Reading an antibody interface on a PqqD family protein, one mutant at a time

The target is a bacterial PqqD family protein, and the site on it poses a mixed chemical problem. Greasy side chains on its helices want to be covered, yet acidic side chains stand among them and want a partner of opposite charge or a hydrogen bond. Loops at the edge add exposed backbone. A binder has to satisfy all of this at once. No laboratory measurements support what follows: the structures and the binding outcomes alike are computed.

The target's sequence: MTWQEGIDTLIRLMKGVLTMASQVRIPDSIAVHDLQGELLLLNSATGVSVSLDPMGTRMWLLIQEHHALDKVLDALLHEYDVTEAQCVHDLLSFVARMLEEGFIETGDVETS

The starting antibody, heavy-chain and light-chain variable domains: VH: QVQLQESGPGLVKPSETLSLTCAVSGYSIEDLFSLGWIRQPPGKGLEWIGSIFLGETTNYNPSLKSRVTISVDTSKNQFSLKLSSVTAADTAVYYCAGVTWDVSALANWGQGTLVTVSS VL: QSVLTQPPSVSAAPGQKVTISCSGSSSNSGLKFVSWYQQLPGTAPKLLIYDNNKRPSGIPDRFSGSKSGTSATLGITGLQTGDEADYYCGTDKRHGVVVFGGGTKLEIK

Modelled complex:
């Protein structure tokens, strides 16, 4: 996926589903396995599993702690030497993947 | 290619509200990382006024914050500035400028519009 | 408060090289990425450098940028009379917040 294609996908997601003010949550059906500091996720409802790299692991843990995407973004910007645009792109790409695969859901104020 | 064009009255009376619009073409405002207003008094430097981030969150220069409102009309693809209670110190060229996702800086500027505050 | 300090002016002859400095305040730890803008007389600013040292498309490689600590430098080689302009450094903080330096006038003599 090219950089521009990734941005176009994020823009469509933001128009339909998410803003940086959105909250997300982790469903009870998600099993988490810690493999030397990197996480393996299993969705028992769908049977899908995913292995998180170090950045994905950190994003998952921050979502678990904060729930609000703008707070997760602030934490990532404090911890990493990245531009805000790169950080928003990477966070929303991760969130989009997790939503699509059923590892997270939109939060307690808006859905489910 | 993003194109930006400022419009509005070139003359505003003291104590009134300065109101400007930035027309955006070649790109939807929703597709920009941020949009901002910058001004430049004659013979002086650039001063950031405020910006809207991801079409949602506004931030303002603290020195102007009490007098500034920035808004977006996505249906018209327009970005607006209101500055209340103006004085001669608000005489400046006003620019709109934008950040796209691929260039993390103000790569896209309007041509600017001079606003003179005079009684 | 963030303050970006630039010299008020620099001058050089055609064909020479100049550098323009931009120094950040130690009170703001968010000075990660510096941009540089050229403003020719009577025109809007134009982006020359972003992310400390990257050139947007169409900017010749005689314009260069670097950053060390809280200090950044714009370098211009092979000076041309058309380079006579005001030059601003800038830094993006968060959520579209921008801080500009005071500007440097480049005179070509």
């Amino acid at each position: 996926m090219t950089w521009q294609e990734g941005i176009d996908t994020l823009i469509r997601l933001m128009k339909g589903v998410l803003t940086m003010a959105s909250q997300v949550r982790i469903p009870d059906s998600i099993a988490v396995h810690d493999l030397q500091g990197e996480l393996l996720l299993l969705n028992s409802a769908t049977g899908v599993s995913v292995s998180l790299d170090p950045m994905g692991t950190r994003m998952w843990l921050l979502i678990q702690e904060h729930h609000a995407l703008d707070k997760v973004l602030d934490a990532l910007l404090h911890e990493y030497d990245v531009t805000e645009a790169q950080c928003v792109h990477d966070l929303l790409s991760f969130v989009a993947r997790m939503l699509e695969e059923g590892f997270i859901e939109t939060g307690d104020v808006e859905t489910s | 290619q993003v194109q930006l064009q400022e419009s509005g009255p070139g003359l505003v009376k003291p104590s009134e509200t300065l109101s400007l619009t930035c027309a955006v073409s070649g790109y939807s405002i929703e597709d920009l990382f941020s949009l901002g207003w910058i001004r430049q008094p004659p013979g002086k430097g650039l001063e950031w006024i405020g910006s809207i981030f991801l079409g949602e969150t506004t931030n303002y220069n603290p020195s102007l914050k009490s007098r500034v409102t920035i808004s977006v009309d996505t249906s018209k693809n327009q970005f607006s500035l209101k500055l209340s209670s103006v004085t001669a110190a608000d005489t400046a060229v006003y620019y709109c400028a934008g950040v796209t996702w691929d260039v993390s800086a103000l790569a896209n500027w309007g041509q600017g519009t001079l606003v003179t505050v005079s009684s | 408060q963030s303050v970006l300090t630039q010299p008020p002016s620099v001058s050089a002859a055609p064909g020479q090289k100049v550098t323009i400095s931009c120094s950040g305040s130690s009170s703001n730890s968010g000075l990660k990425f510096v941009s540089w803008y050229q403003q020719l007389p009577g025109t809007a600013p134009k982006l020359l450098i972003y992310d400390n040292n990257k050139r947007p498309s169409g900017i010749p490689d005689r314009f260069s940028g670097s950053k060390s600590g809280t200090s950044a430098t714009l370098g211009i080689t092979g000076l041309q009379t058309g380079d006579e302009a005001d030059y601003y450094c800038g830094t993006d903080k968060r959520h579209g917040v921008v801080v500009f330096g005071g500007g440097t006038k480049l005179e070509i003599k």

Residues are numbered sequentially along each chain as shown, not by an antibody scheme. The starting design is the first template. Each mutant is compared with the current template and replaces it only if it is predicted to bind better.

What happens when both chains change at position 33, with heavy-chain F33Y + light-chain F33P? Heavy-chain Phe33, in CDR-H1, covers target Glu84, Ala85 and Val88, while light-chain Phe33, in CDR-L1, rests against target Val82 and Thr83. The mutant is predicted to bind much worse, and the template stays. The model finds no dependable position for either new residue. Proline lacks the aromatic ring that covered the loop, which may contribute, but the two swaps cannot be separated here.

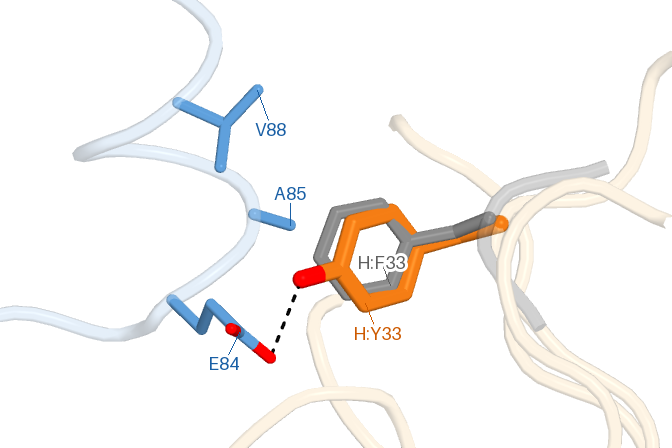
Heavy-chain F33Y with target Glu84, Ala85 and Val88; the old side chain is gray, the new one orange and the target's residues blue. Dashes in these pictures mark polar contacts in a single prediction; some don't hold up in repeat predictions, and the text doesn't count them.

What do heavy-chain G55L + light-chain L31I do? Gly55 is in CDR-H2 and Leu31 in CDR-L1, and neither holds a lasting contact with the target. The mutant is predicted to bind better and becomes the template. The new residues still make no lasting contact. Elsewhere, the side chain of heavy-chain Glu56 now hydrogen-bonds to the backbone of target Met20, and light-chain Arg94 adds salt bridges to target Asp70 and Glu84, while heavy-chain Leu54 loses its packing against Met20. Why these swaps would cause those shifts is not clear from the contacts.

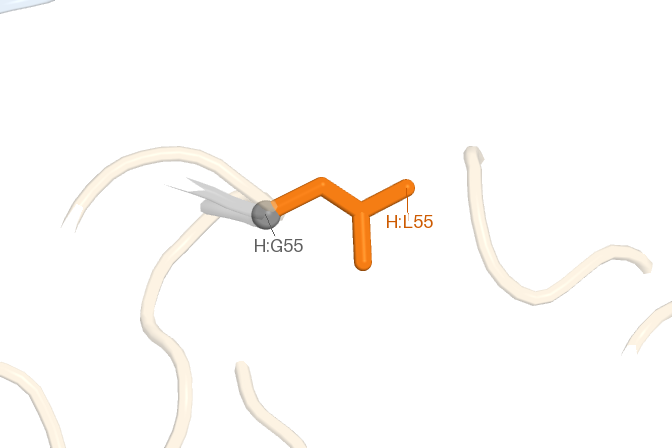
Heavy-chain G55L, with no target residue close enough to be drawn.

Can leucine stand in for two aromatic residues, in heavy-chain F33L + W101L? Phe33 covers target Glu84, Ala85 and Val88; Trp101, in CDR-H3, reaches target Ile7, Leu10, Val88 and His89. The pair is computed to be strongly unfavorable, so the template is kept. Leu33 keeps Ala85 and Val88 but loses Glu84, and Leu101 touches Ile7, Ile11 and Ala85. Salt bridges from heavy-chain Glu30 to target Lys15 and from light-chain Arg94 to Asp70 and Glu84 also vanish, though Leu54 regains Met20. Leucine offers less surface than either aromatic ring, a likely part of the loss.

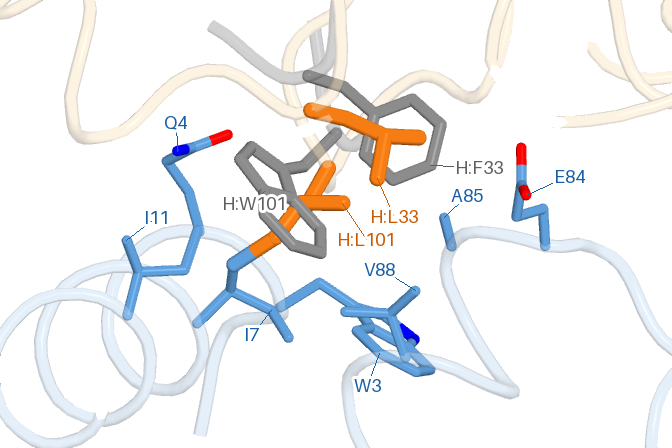
Heavy-chain W101L and F33L with target residues including Ile7, Ile11, Ala85 and Val88.

How does the site take heavy-chain F53H + E56F + light-chain F33D? In CDR-H2, Phe53 lies against target Glu84, while Glu56 touches Thr19 and hydrogen-bonds to the backbone of Met20. Light-chain Phe33 covers target Asp81, Val82 and Thr83. Predicted affinity is much lower, and the template does not change. None of the three new residues settles into a reliable position. One plausible factor is that light-chain Asp33 would bring a negative charge close to target Asp81, but three swaps arrived together.

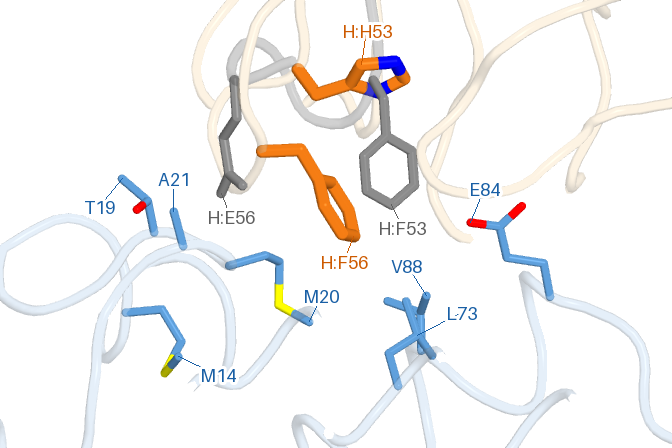
Heavy-chain E56F and F53H with target residues including Thr19, Met20 and Glu84.

What follows from heavy-chain E30H + F33T + L54W? Glu30 in CDR-H1 forms a salt bridge with target Lys15, Phe33 covers Glu84, Ala85 and Val88, and Leu54 in CDR-H2 only grazes Met14, Met20 and Val88. This mutant is predicted to bind worse; the template stands. Trp54 gains broad contact with target Lys15, Leu18, Thr19, Met20 and Leu92, and His30 meets Arg12 and hydrogen-bonds to Lys15 through its own backbone. But Thr33 reaches only Ala85, Trp101 loses Ile7 and Val88, and Glu56 loses its hydrogen bond. Threonine's small side chain probably leaves greasy surface uncovered, though the mutant does not isolate it.

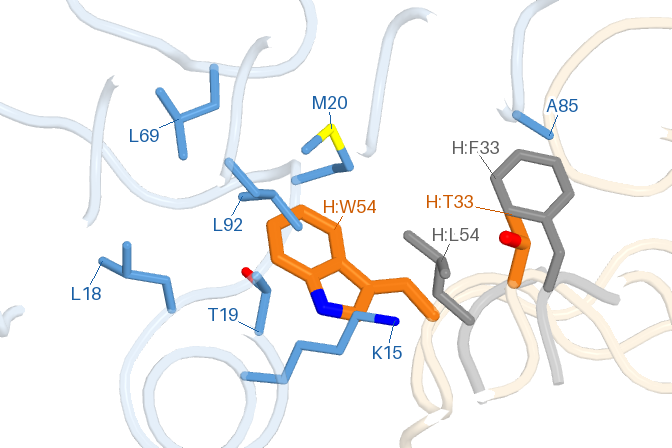
Heavy-chain L54W and F33T with target residues including Lys15, Met20, Ala85 and Leu92.

Does a shorter acid serve as well, in heavy-chain E56D + light-chain D51Q? Glu56 touches target Thr19 and hydrogen-bonds to the backbone of Met20; light-chain Asp51, in CDR-L2, makes only slight contact with Thr83. Predicted affinity is about the same, so the template remains. Asp56 keeps Thr19 but not the hydrogen bond, heavy-chain Glu30 loses its salt bridge to Lys15, and Gln51 rests more fully against Thr83. Aspartate carries the same charge on a shorter side chain, which may explain the missing hydrogen bond.

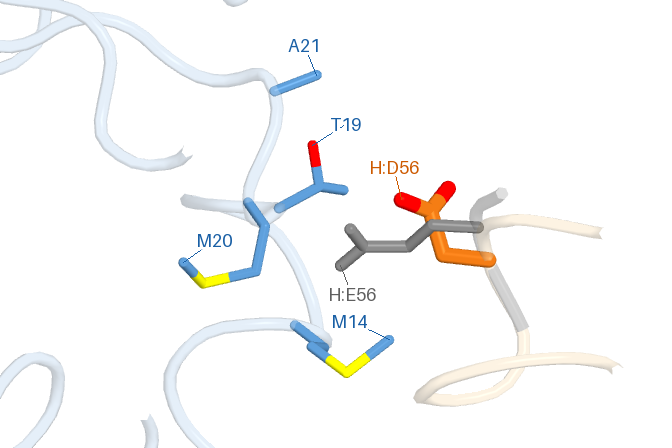
Heavy-chain E56D with target Met14, Thr19, Met20 and Ala21.

What if the two leucines return with a light-chain partner, as heavy-chain F33L + W101L + light-chain H95Y? The aromatic pair makes the contacts already described. Light-chain His95, in CDR-L3, hydrogen-bonds to target Asp70 and Glu84 through its side chain and to Glu84 through its backbone. The mutant is predicted to bind far worse, leaving the template in place. The leucines still touch Ala85 and Val88, with Leu101 also on Ile7 and Ile11. Tyr95 turns to Asp74 while keeping the backbone bond, and Arg94 loses Asp70 and Glu84. Again, the smaller leucines probably cover less, but Tyr95 may share the blame.

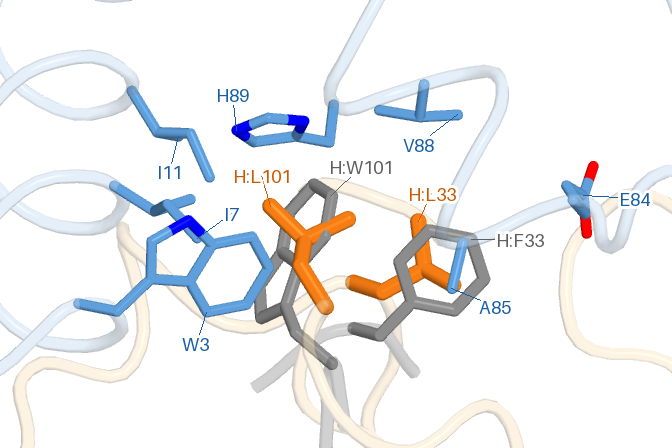
Heavy-chain W101L and F33L with target residues including Ile7, Ile11, Ala85, Val88 and His89.

How much rests on charge in heavy-chain Y27F + light-chain R94L? Tyr27, in CDR-H1, only brushes target Gln4. Arg94, in CDR-L3, bridges target Asp70, Asp74 and Glu84 and lies against Leu73 and Leu77. The computed result is strongly unfavorable, and the template holds. Neither replacement is placed with any certainty. Leucine could still offer greasy contact but has no charge to answer three acids, which is the likelier source of trouble.

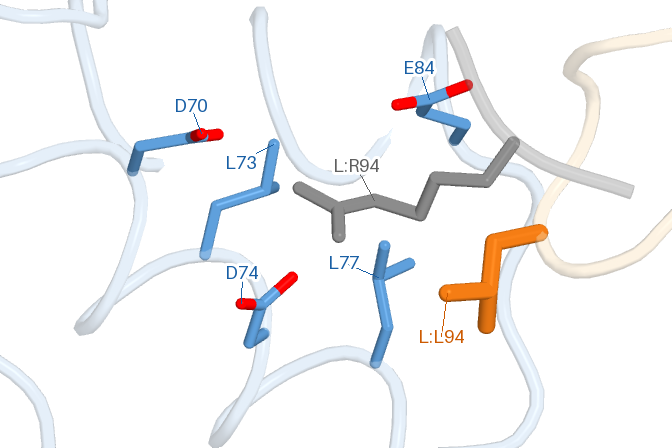
Light-chain R94L, laid onto the earlier design's pose, with target Asp70, Leu73, Asp74, Leu77 and Glu84.

What do heavy-chain L55G + S104N + light-chain H95Y change? Leu55 has no lasting contact, Ser104 in CDR-H3 sits against target Thr83, and His95 bonds to Asp70 and Glu84 as before. The mutant is predicted to bind worse and is not carried forward. Asn104 still meets Thr83, Gly55 touches nothing, and Tyr95 bonds to Asp74 while its backbone keeps Glu84. Arg94 loses its bridges to Asp70 and Glu84. That thinner answer to the acids may matter, but no single swap can be blamed.

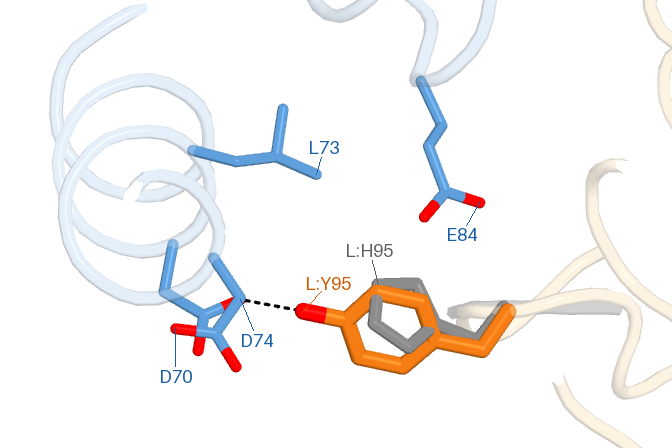
Light-chain H95Y with target Asp70, Leu73, Asp74 and Glu84.

How do two prolines fare, in heavy-chain F33P + light-chain D51N + G96P? Phe33 covers Glu84, Ala85 and Val88, while light-chain Asp51 and Gly96, the latter in CDR-L3, make slight contact with Thr83 and Glu84 respectively. Predicted affinity is far lower, and the template is unchanged. The model gives no trustworthy placement for any of the three. Proline has no aromatic ring and restricts the backbone, so either property could hurt.

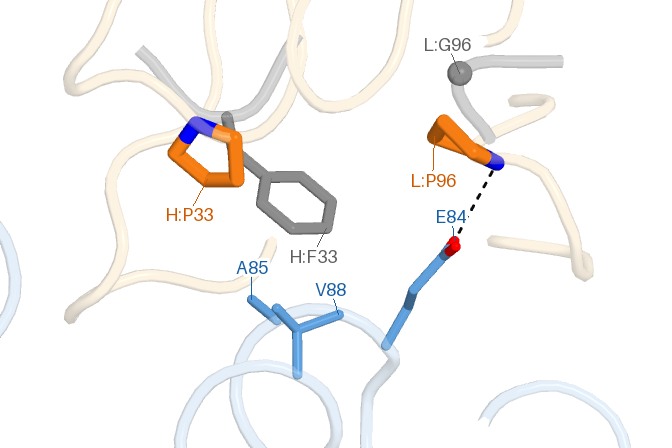
Heavy-chain F33P and light-chain G96P with target Glu84, Ala85 and Val88.

What comes of heavy-chain D102E + S104D + light-chain H95R? Asp102, in CDR-H3, has no lasting contact; Ser104 sits against Thr83; His95 bonds to Asp70 and Glu84. This mutant is predicted to bind better and becomes the new template. Arg95 forms salt bridges with target Asp74 and Glu84, its side chain hydrogen-bonds to the backbone of Asp70, and it keeps its own backbone bond to Glu84. Asp104 hydrogen-bonds to the backbone of Ala85, and Glu102 grazes Gln4. Arg94 gives up Asp70 and Glu84, and light-chain Asp92 now sits near Glu84, like charge facing like. A second arginine among acids is a sensible reason for the gain, though Asp104 may share it.

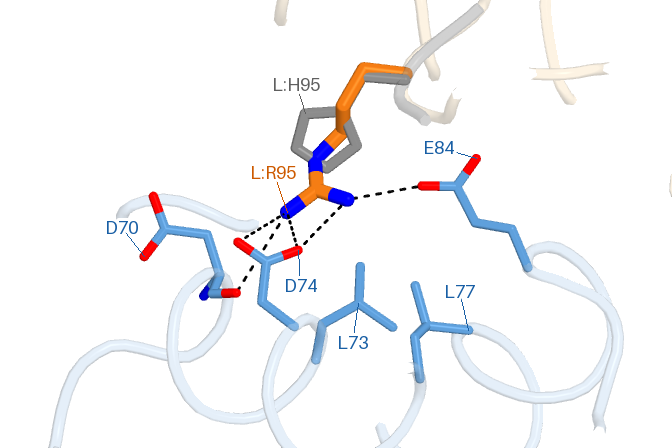
Light-chain H95R with target Asp70, Leu73, Asp74, Leu77 and Glu84.

What do heavy-chain F53N + light-chain F33I + R94I do to the new template? Phe53 lies against target Glu84, light-chain Phe33 against Val82 and Thr83, and Arg94 bridges Asp74 while touching Leu77. The mutant is predicted to bind much worse, so the template stays. No new residue finds a dependable position. Isoleucine cannot replace arginine's charge beside Asp74, a probable factor among three.

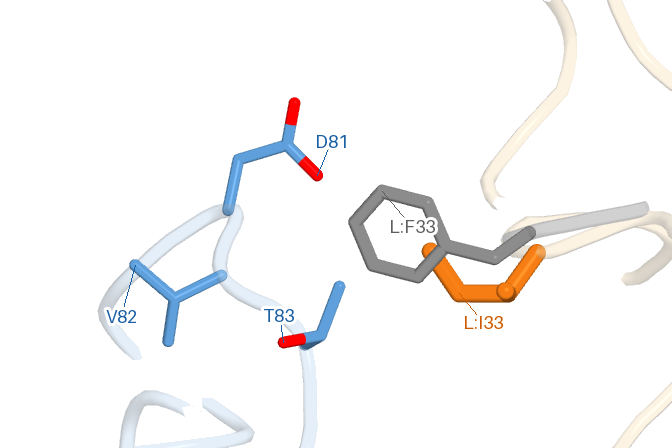
Light-chain F33I, laid onto the earlier design's pose, with target Asp81, Val82 and Thr83.

What changes with heavy-chain V103T + light-chain D92H? Val103, in CDR-H3, has no lasting contact, and Asp92, in CDR-L3, faces the like charge of target Glu84. Predicted affinity is higher, and this mutant becomes the template. Neither new residue holds a lasting contact. Asp104, however, adds Thr83 and a hydrogen bond to the backbone of Glu84, and light-chain Phe33 adds Asp81, while light-chain Lys32 loses its bond to the backbone of Tyr80. Removing a negative charge near Glu84 probably eases repulsion.

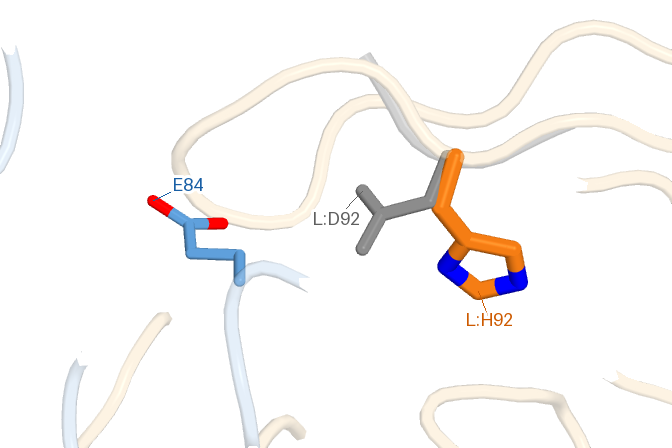
Light-chain D92H with target Glu84.

How does the template respond to heavy-chain E56D + light-chain D51F? Glu56 touches Thr19 and bonds to the backbone of Met20; Asp51 has slight contact with Thr83. The combination is computed to be unfavorable, and the template is retained. Asp56 again keeps Thr19 and loses the hydrogen bond, Phe51 rests against Thr83, and Lys32 regains Tyr80. Since E56D came with no clear change beside a different light-chain partner, these contacts do not settle the cause.

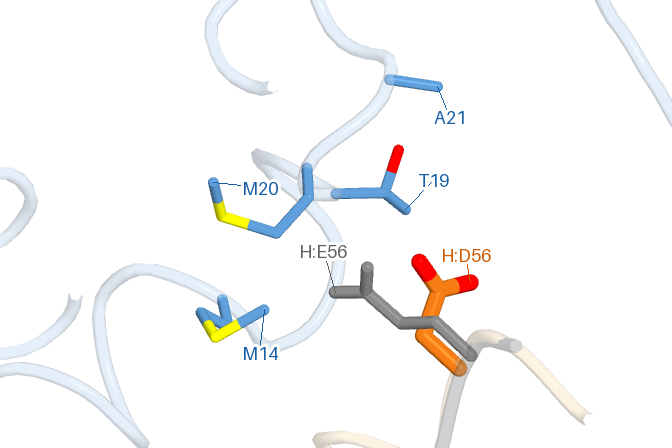
Heavy-chain E56D with target Met14, Thr19, Met20 and Ala21.

Can tyrosine serve in both places, as heavy-chain F33Y + light-chain R95Y? Phe33 covers Glu84, Ala85 and Val88; Arg95 bridges Asp74 and Glu84 and bonds to the backbone of Asp70. The mutant is predicted to bind worse, so nothing is carried forward. Tyr33 keeps all three contacts and adds a hydrogen bond to Glu84, and Phe53 gains Met20. Tyr95 meets Leu73 and keeps its backbone bond to Glu84, but the salt bridges are gone. That lost charge is the more visible cost.

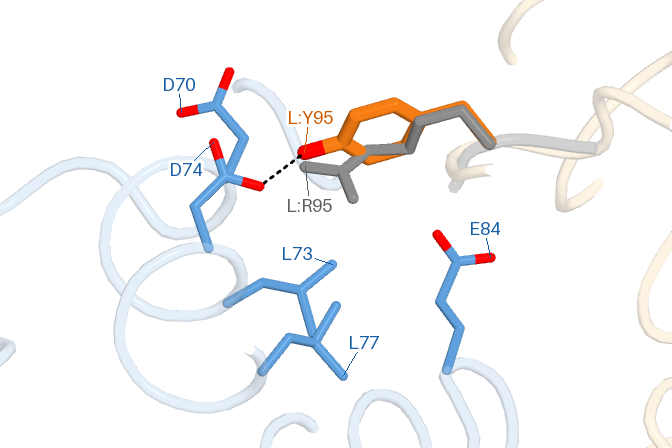
Light-chain R95Y with target Asp70, Leu73, Asp74, Leu77 and Glu84.

What about heavy-chain F53S + L54I + light-chain R95K? Phe53 lies against Glu84, Leu54 against Met20, and Arg95 makes its bridges to Asp74 and Glu84. Predicted affinity is much lower, and the template survives. Ser53 makes no lasting contact, Ile54 shifts to Ile11, and Lys95 keeps only its backbone bond to Glu84. Leu55 picks up Met20, but Glu56 loses its bond there. Lysine is positive too, so charge alone seems not to secure the bridges; the share of each swap is unknown.

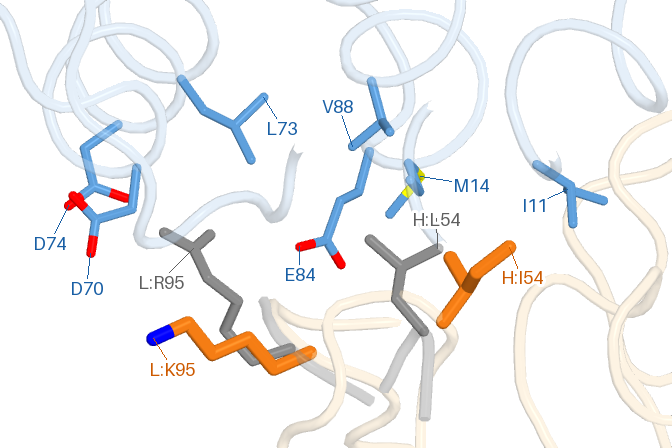
Light-chain R95K and heavy-chain L54I with target residues including Ile11, Asp70, Asp74 and Glu84.

Does more greasy contact help, in heavy-chain E30Y + E56I? Glu30 now only grazes target Ile11, while Glu56 touches Thr19 and bonds to the backbone of Met20. The mutant is predicted to bind worse, and the template is kept. Tyr30 rests against Ile11, and Ile56 against Met14 and Thr19. Isoleucine's side chain cannot hydrogen-bond to Met20, which may outweigh the added packing.

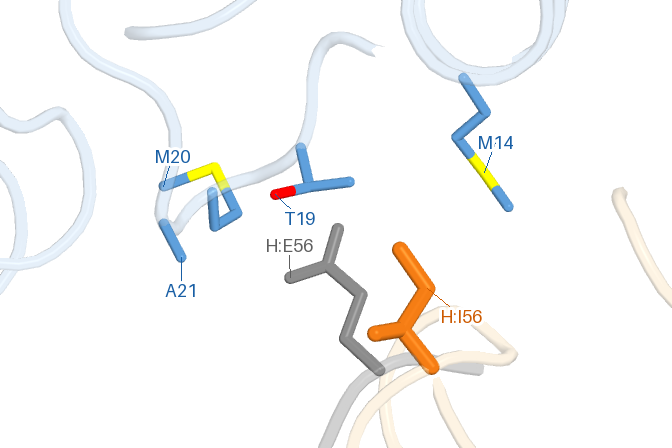
Heavy-chain E56I with target Met14, Thr19, Met20 and Ala21.

The best design overall is therefore the template set by V103T + D92H. It differs from the start by heavy-chain G55L + D102E + V103T + S104D and light-chain L31I + D92H + H95R, and is predicted to bind far better than the start.

The final antibody, heavy-chain and light-chain variable domains: VH: QVQLQESGPGLVKPSETLSLTCAVSGYSIEDLFSLGWIRQPPGKGLEWIGSIFLLETTNYNPSLKSRVTISVDTSKNQFSLKLSSVTAADTAVYYCAGVTWETDALANWGQGTLVTVSS VL: QSVLTQPPSVSAAPGQKVTISCSGSSSNSGIKFVSWYQQLPGTAPKLLIYDNNKRPSGIPDRFSGSKSGTSATLGITGLQTGDEADYYCGTHKRRGVVVFGGGTKLEIK

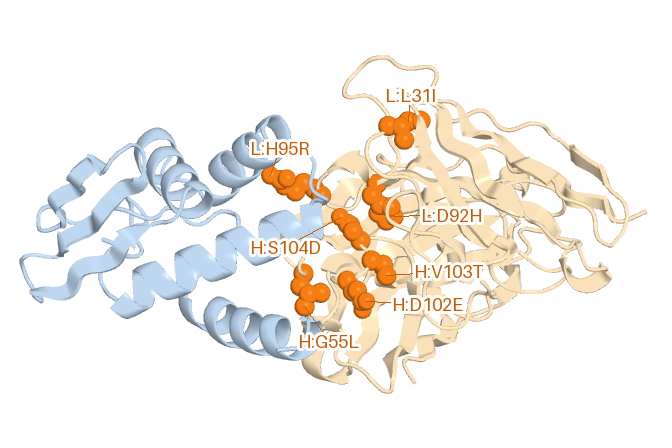
The whole final complex, with the target pale blue, the binder pale orange and the side chains that differ from the start as orange spheres.

What does this target want from a binder? The predictions favor large aromatic side chains over its greasy helix surface: heavy-chain Phe33 over Ala85 and Val88, and Trp101 over Ile7, Val88 and His89. Leucine at both positions fares badly, though the two were never tested apart. Threonine and proline at heavy-chain 33 also appear only in losing mutants; tyrosine there keeps the contacts but remains unresolved. Heavy-chain Phe53 and light-chain Phe33 look worth keeping as well, since every replacement tried came in a much weaker mutant, always with company.

Against the acids Asp70, Asp74 and Glu84, the predictions favor arginine at light-chain 94 and 95. Greasy replacements at 94, and tyrosine or lysine at 95, accompany losses. Negative charge on the light chain near Glu84 is best avoided, as at position 92. An acid can still help where it meets backbone: heavy-chain Asp104 bonds to the backbone of Glu84 and Ala85, and Glu56 to that of Met20. Aspartate at 56 may be tolerated, while greasy residues there look less suitable. Leucine at heavy-chain 55 belongs to a favorable combination, but without a direct contact to explain it, that lesson stays tentative.